# Tuning a minibinder against a SPOR domain-containing protein

The target is a SPOR domain-containing protein from Cyanobacteriota.

Target sequence: MTYREKLHPWCVVWDGPNCRSVAVGRYRHRQDAEARVRTLGRQKPESSYRLLFDAAGTYPNGDPAPN

Starting binder: SNKMSKKEREKYEKIFAEIILEAMKKLERLKKQPKSPETLEKIEVIEDLIEDIIRSFKYGLPSEMPSIVKFYKDILKDL

The two are predicted to dock like this:
Amino acid sequence: MTYREKLHPWCVVWDGPNCRSVAVGRYRHRQDAEARVRTLGRQKPESSYRLLFDAAGTYPNGDPAPN
Amino acid sequence: SNKMSKKEREKYEKIFAEIILEAMKKLERLKKQPKSPETLEKIEVIEDLIEDIIRSFKYGLPSEMPSIVKFYKDILKDL
């Protein structure tokens, strides 16, 4: 992971079935992640999206589409 | 919004000021080196990092502060 990739710790996470969670967006600024969570919540109200500071890169990048 | 106590805010203000000072010192040292592509990239990263530290302190929630501090300290150690 490059230094520039590491500079996006503000993460939007989709919580899927079977305790699977993936990063659907990473941002430099908290406000951009907040805006994305709001947009996704309007577009996909039945899905679970949350904002967090993912310093360790815990959540793999992924697609919220069903398995 | 930031709802830290006054004492807690003063603690993190000092911590973030120290992190920013360290970043500025590294930036100064890098600017004295020959401008290889790698050195130029590190300069850009540190300049962005300083901005990002300030914004993360300003807009981050109190519960996020320990993770934010660790994150930026760890990046600086690698640069």

All structures and binding outcomes here are computed, not measured.

## 1. S67L

Before S67L goes on the order sheet, does it hurt binding?

Prediction: No, it's essentially neutral.

Ser67, on the binder's third helix, rests against the target's Phe53. Leucine offers that aromatic ring more greasy surface, but it finds no additional partner. The starting design remains the baseline.

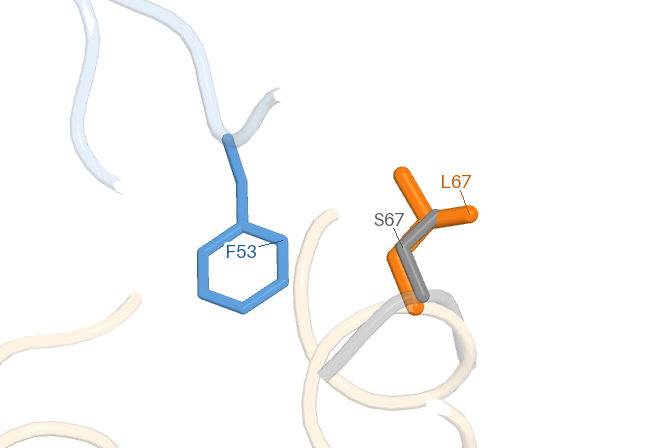
S67L beside the target's Phe53, with the old side chain in gray, the new one in orange and target residues in blue. Only one of the repeated predictions is pictured each time, with dashes for its possible hydrogen bonds; some don't hold up in repeat predictions, and the text doesn't count them.

## 2. E64Y

If the E64Y mutant were built, would it beat the baseline?

Prediction: Probably not; it would fall short.

Glu64, also on helix 3, lies against the target's Trp10 and forms a salt bridge with its Arg30. Tyrosine touches both and reaches the target's Phe53 too, while a few contacts shift elsewhere. It has no negative charge, though, and the wider contact apparently cannot repay the lost salt bridge.

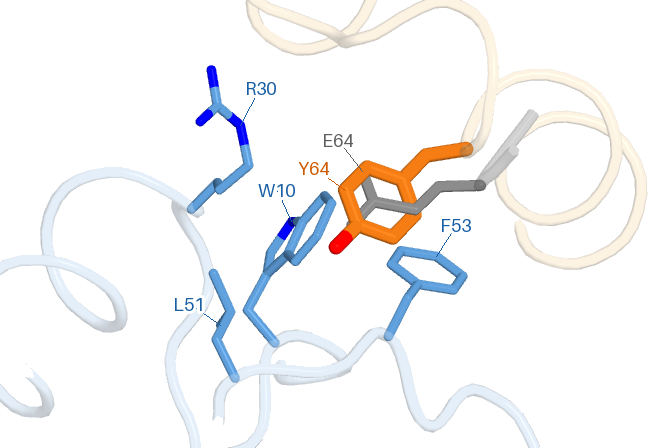
E64Y among the target's Trp10, Arg30, Leu51 and Phe53.

## 3. L79F

With L79F, would the binder hold the target more firmly?

Prediction: No, about as firmly as before.

Leu79, the binder's last residue, sits just past helix 3 and leans on the target's Tyr3. Phenylalanine does the same. Either hydrophobic side chain seems adequate here, so the baseline keeps its leucine.

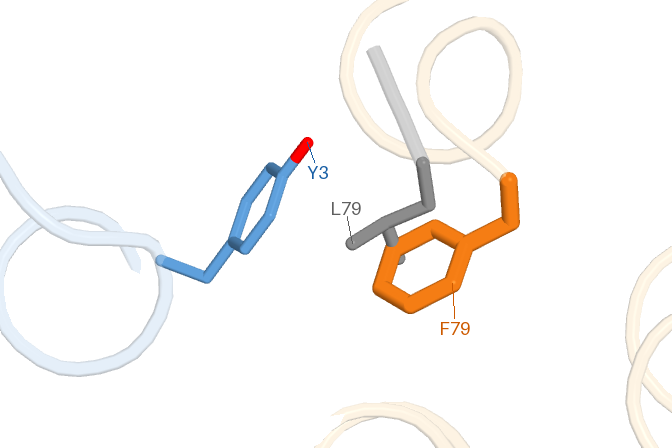
L79F next to the target's Tyr3.

## 4. F71L

Would ordering F71L mean giving up some binding?

Prediction: Yes, binding suffers.

From helix 3, Phe71 nestles among the target's Lys6, Pro9, Phe53 and Ala55. Leucine keeps the last three but lets go of Lys6. The binder's Ile75 picks up that lysine, and its Asp48 gains a backbone hydrogen bond with the target's Arg28, yet these do not compensate. A flat ring may fit this site better than a branched chain.

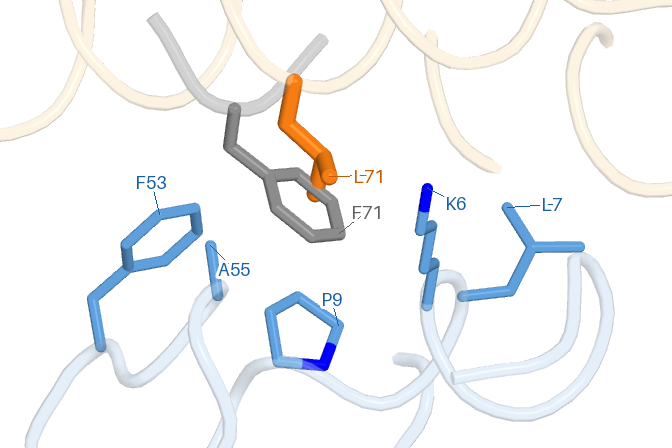
F71L with the target's Lys6, Leu7, Pro9, Phe53 and Ala55.

## 5. S56F

Suppose we made S56F: would it outdo the baseline?

Prediction: Probably not; it would bind less well.

Ser56, on helix 2, makes a hydrogen bond with the target's Trp10. Phenylalanine is much larger and has no hydroxyl to make that bond. The mutant has no reliable modelled position on the target, so crowding and the missing bond are only plausible explanations.

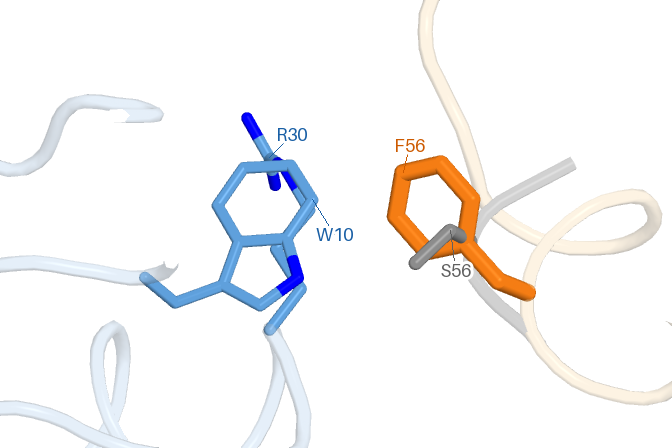
S56F near the target's Trp10 and Arg30.

## 6. E64Q

Would E64Q give the binder a firmer grip?

Prediction: No, a far weaker one.

Glutamine is nearly the same shape as Glu64 but is neutral, so it cannot form the salt bridge with the target's Arg30. The modelled complex is too uncertain to read new contacts from. Still, such a large loss from such a modest swap suggests that the charge matters.

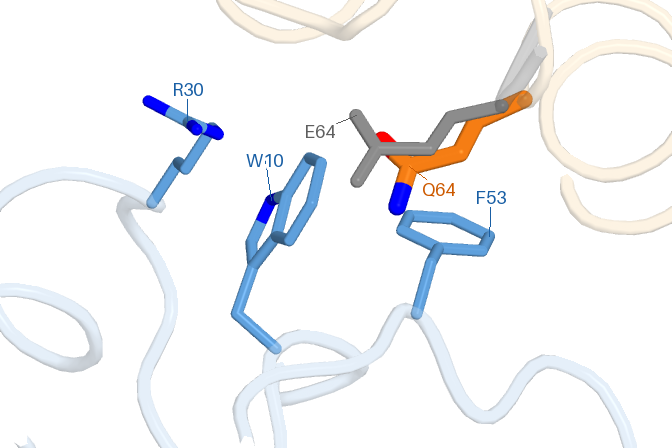
E64Q with the target's Trp10, Arg30 and Phe53.

## 7. E64F

Before we order E64F, is there a cost to binding?

Prediction: Yes, a large one.

Phenylalanine could in principle cover the target's Trp10 as Glu64 does, but this mutant also lacks a trustworthy binding arrangement. Tyrosine, glutamine and phenylalanine all remove the charge that pairs with the target's Arg30, the likeliest common cause. Why tyrosine loses less is unclear.

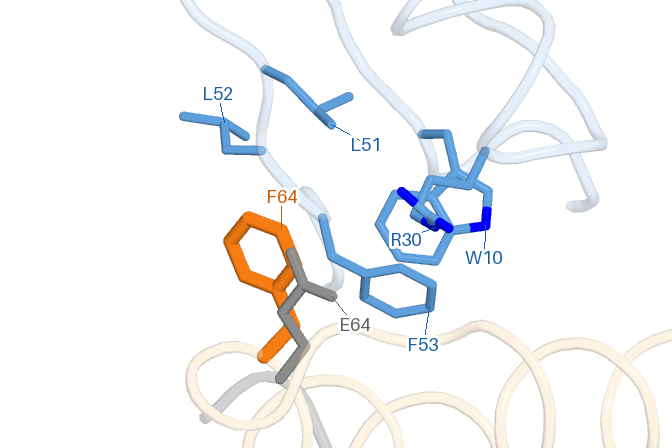
E64F among the target's Trp10, Arg30, Leu51, Leu52 and Phe53.

## 8. F71H

If F71H were built, would it bind better than the baseline?

Prediction: Most likely, yes.

Histidine keeps all four of Phe71's target partners (Lys6, Pro9, Phe53 and Ala55) and adds a hydrogen bond to the backbone of Lys6. The binder's Ile75 also meets Lys6, but it did so in F71L without a net benefit. The better explanation is a ring that preserves the fit while supplying a polar nitrogen. This mutant becomes the baseline.

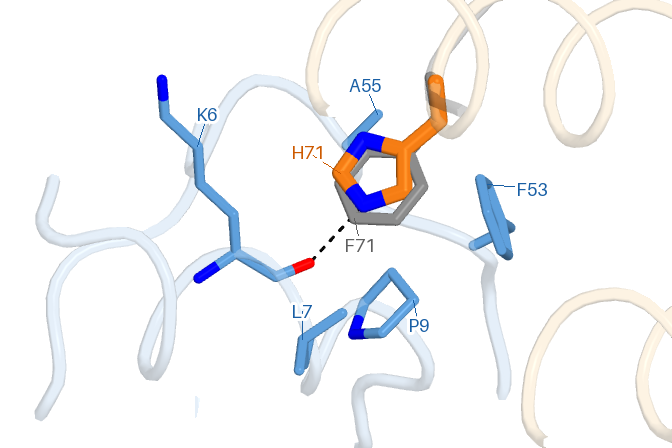
F71H with the target's Lys6, Leu7, Pro9, Phe53 and Ala55.

## 9. R55M

Add R55M, and does the binder hold on more tightly?

Prediction: Yes, more tightly.

Arg55, on helix 2, lies along the target's His29, and methionine keeps that contact. Nearby, the binder's Asp52 gains a hydrogen bond to His29. An uncharged, flexible chain may leave Asp52 freer to make it, and may better suit a patch that already carries the target's Arg28 and Arg30. The baseline now has both F71H and R55M.

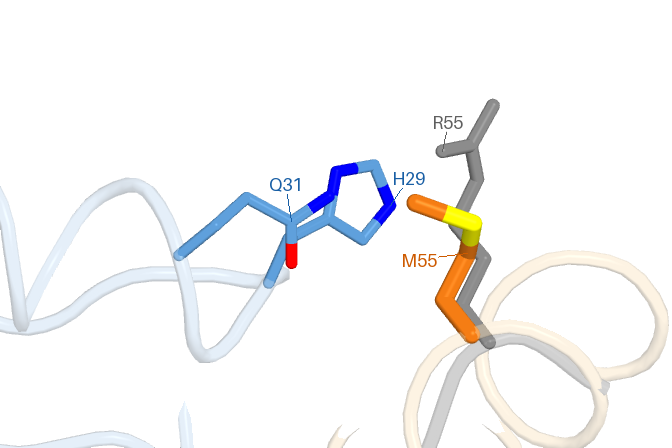
R55M beside the target's His29 and Gln31.

## 10. D48L

Would putting D48L on the order sheet harm binding?

Prediction: No, it makes little difference.

Asp48, on helix 2, forms a salt bridge with the target's Arg28. Leucine gives up the charge pairing but still touches Arg28 and also reaches the target's Leu7. The hydrophobic contact may offset the loss, especially with the binder's Glu51 and Asp52 also serving that arginine. The baseline keeps Asp48.

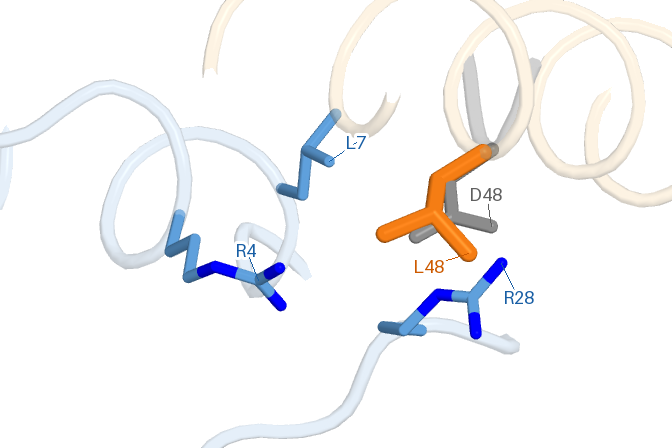
D48L with the target's Arg4, Leu7 and Arg28.

## 11. E18K

Assuming E18K were made, would it come out ahead?

Prediction: Probably not; it would be even with the baseline.

Position 18 is on the binder's first helix, where neither glutamate nor lysine makes lasting contact with the target. That probably explains why reversing the charge matters so little. The swap is not kept.

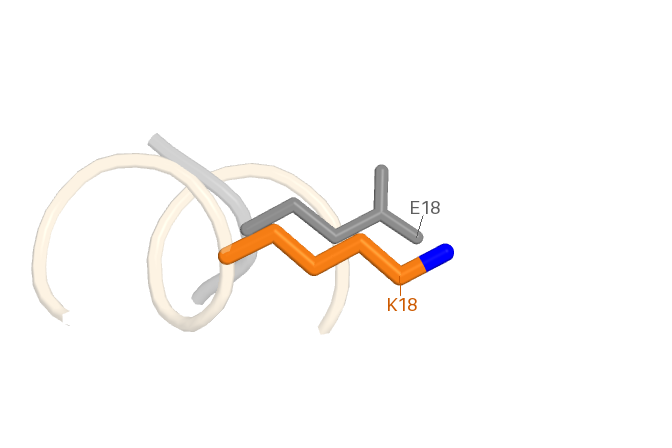
E18K, with no target residue close enough to be drawn.

## 12. L61D

Would the binder cling more firmly with L61D?

Prediction: No, less firmly.

Leu61, in the loop between helices 2 and 3, rests against the target's Arg30. An aspartate might be expected to pair with that arginine, but it only grazes it, and the binder's Ser56 loses its hydrogen bond to the target's Trp10. Leucine's nonpolar bulk seems more useful here than another negative charge.

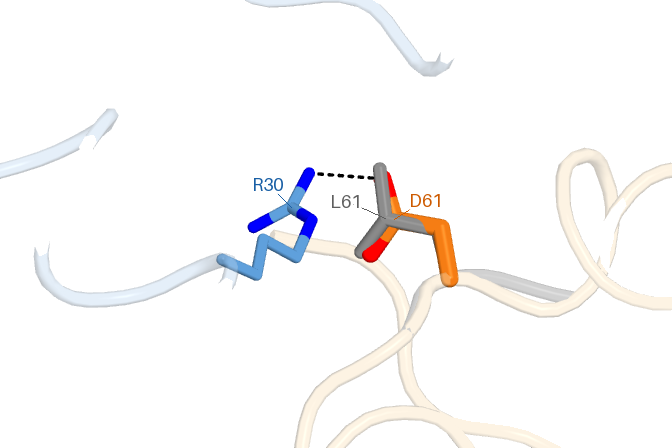
L61D next to the target's Arg30.

## 13. L61P

Before L61P gets ordered, does it set binding back?

Prediction: Yes, binding weakens.

Proline keeps Leu61's contact with the target's Arg30 and adds one with Trp10. However, the binder's Glu64 shifts toward the target's Phe53, losing both its Trp10 contact and its Arg30 salt bridge. The rigid proline may reshape the loop. Both swaps at position 61 disrupt a neighbor's polar contact, hinting that leucine helps organize this corner.

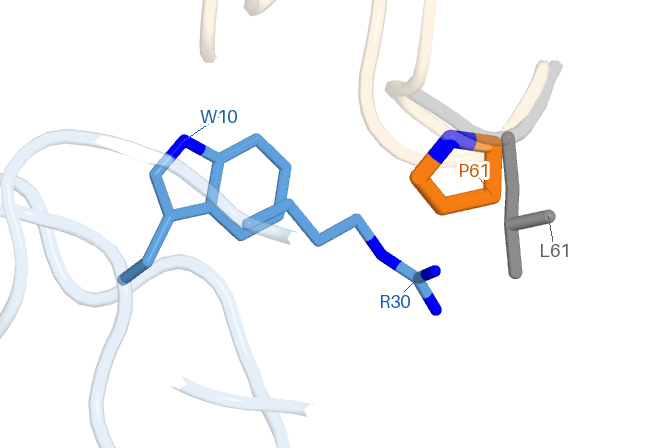
L61P with the target's Trp10 and Arg30.

## 14. S56F on the current baseline

Built alongside His71 and Met55, would S56F beat the baseline?

Prediction: Probably not; it would fall far short.

Ser56's hydrogen bond to the target's Trp10 disappears, and phenylalanine finds no stable contact in its place. Other contacts rearrange, with the binder's Leu49 leaving the target's Leu7. Predicted binding drops in both backgrounds, suggesting that this spot needs a small polar side chain.

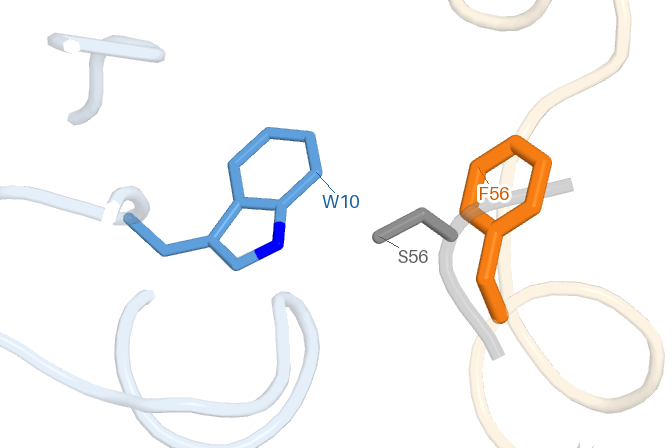
S56F beside the target's Trp10.

## 15. I68P

Would I68P tighten the binder's hold?

Prediction: No, it would loosen it greatly.

Ile68, within helix 3, sits against the target's Trp10 and Phe53. Proline still touches both, but it lacks the backbone NH that a helix relies on. Although some new contacts appear, the binder's Leu49, Ser56 and Leu61 lose the target's Leu7, Trp10 and Arg30, respectively. A distorted helix could explain such widespread changes.

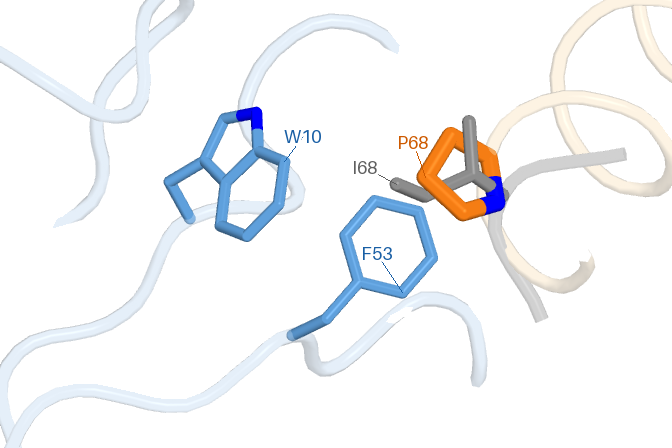
I68P with the target's Trp10 and Phe53.

## 16. G60K

If G60K goes on the order sheet, does binding pay a price?

Prediction: Yes, a heavy one.

Gly60, in the loop after helix 2, only brushes the target's Trp10 and Arg30. Lysine makes no persistent contact, and the binder's Ser56 loses its hydrogen bond to Trp10. Glycine can adopt backbone angles that strain other residues, so the turn may depend on it. A positive charge near Arg30 could also be unwelcome.

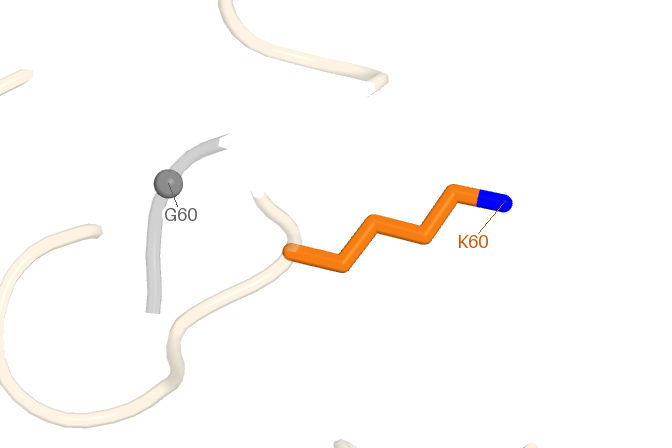
G60K, with the old binder laid onto the new pose and no target residue close enough to be drawn.

## The final design

The best design carries F71H and R55M, and is predicted to bind far better than the starting one, with a confidently modelled interface.

Final binder: SNKMSKKEREKYEKIFAEIILEAMKKLERLKKQPKSPETLEKIEVIEDLIEDIIMSFKYGLPSEMPSIVKHYKDILKDL

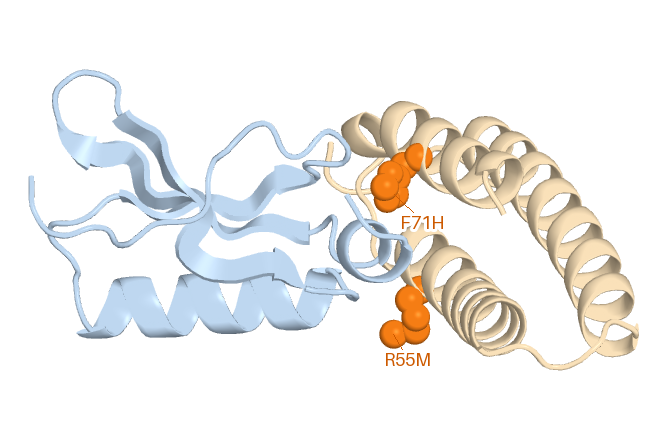
The final complex, with the target in pale blue, the binder in pale orange and the F71H and R55M side chains as orange spheres.

## What this target wants from a binder

The predictions favor a binder that meets the target's positive charges with acids and covers its aromatic residues, using helices 2 and 3 and the loop between them.

Around the target's Trp10 and Arg30, they favor a negatively charged Glu64, a small hydrogen-bonding Ser56, and hydrophobic Leu61 and Ile68. At binder position 71, histidine does best, fitting against the target's Pro9, Phe53 and Ala55 while bonding to the backbone of its Lys6. At position 55, uncharged methionine is preferred to arginine beside the target's His29.

The binder's Glu44 and Asp78 pair with the target's Arg4 and Lys6, and its Glu51 and Asp52 with Arg28, though none of these was swapped. Binder positions 18, 48, 67 and 79 each tolerate the one alternative tried.

The predictions argue against neutralizing Glu64, putting a bulky ring at 56, or trading the ring at 71 for leucine. They also disfavor lysine in place of Gly60, aspartate at 61, and proline at 61 or 68, all of which seem to unsettle the contacts around the target's Trp10.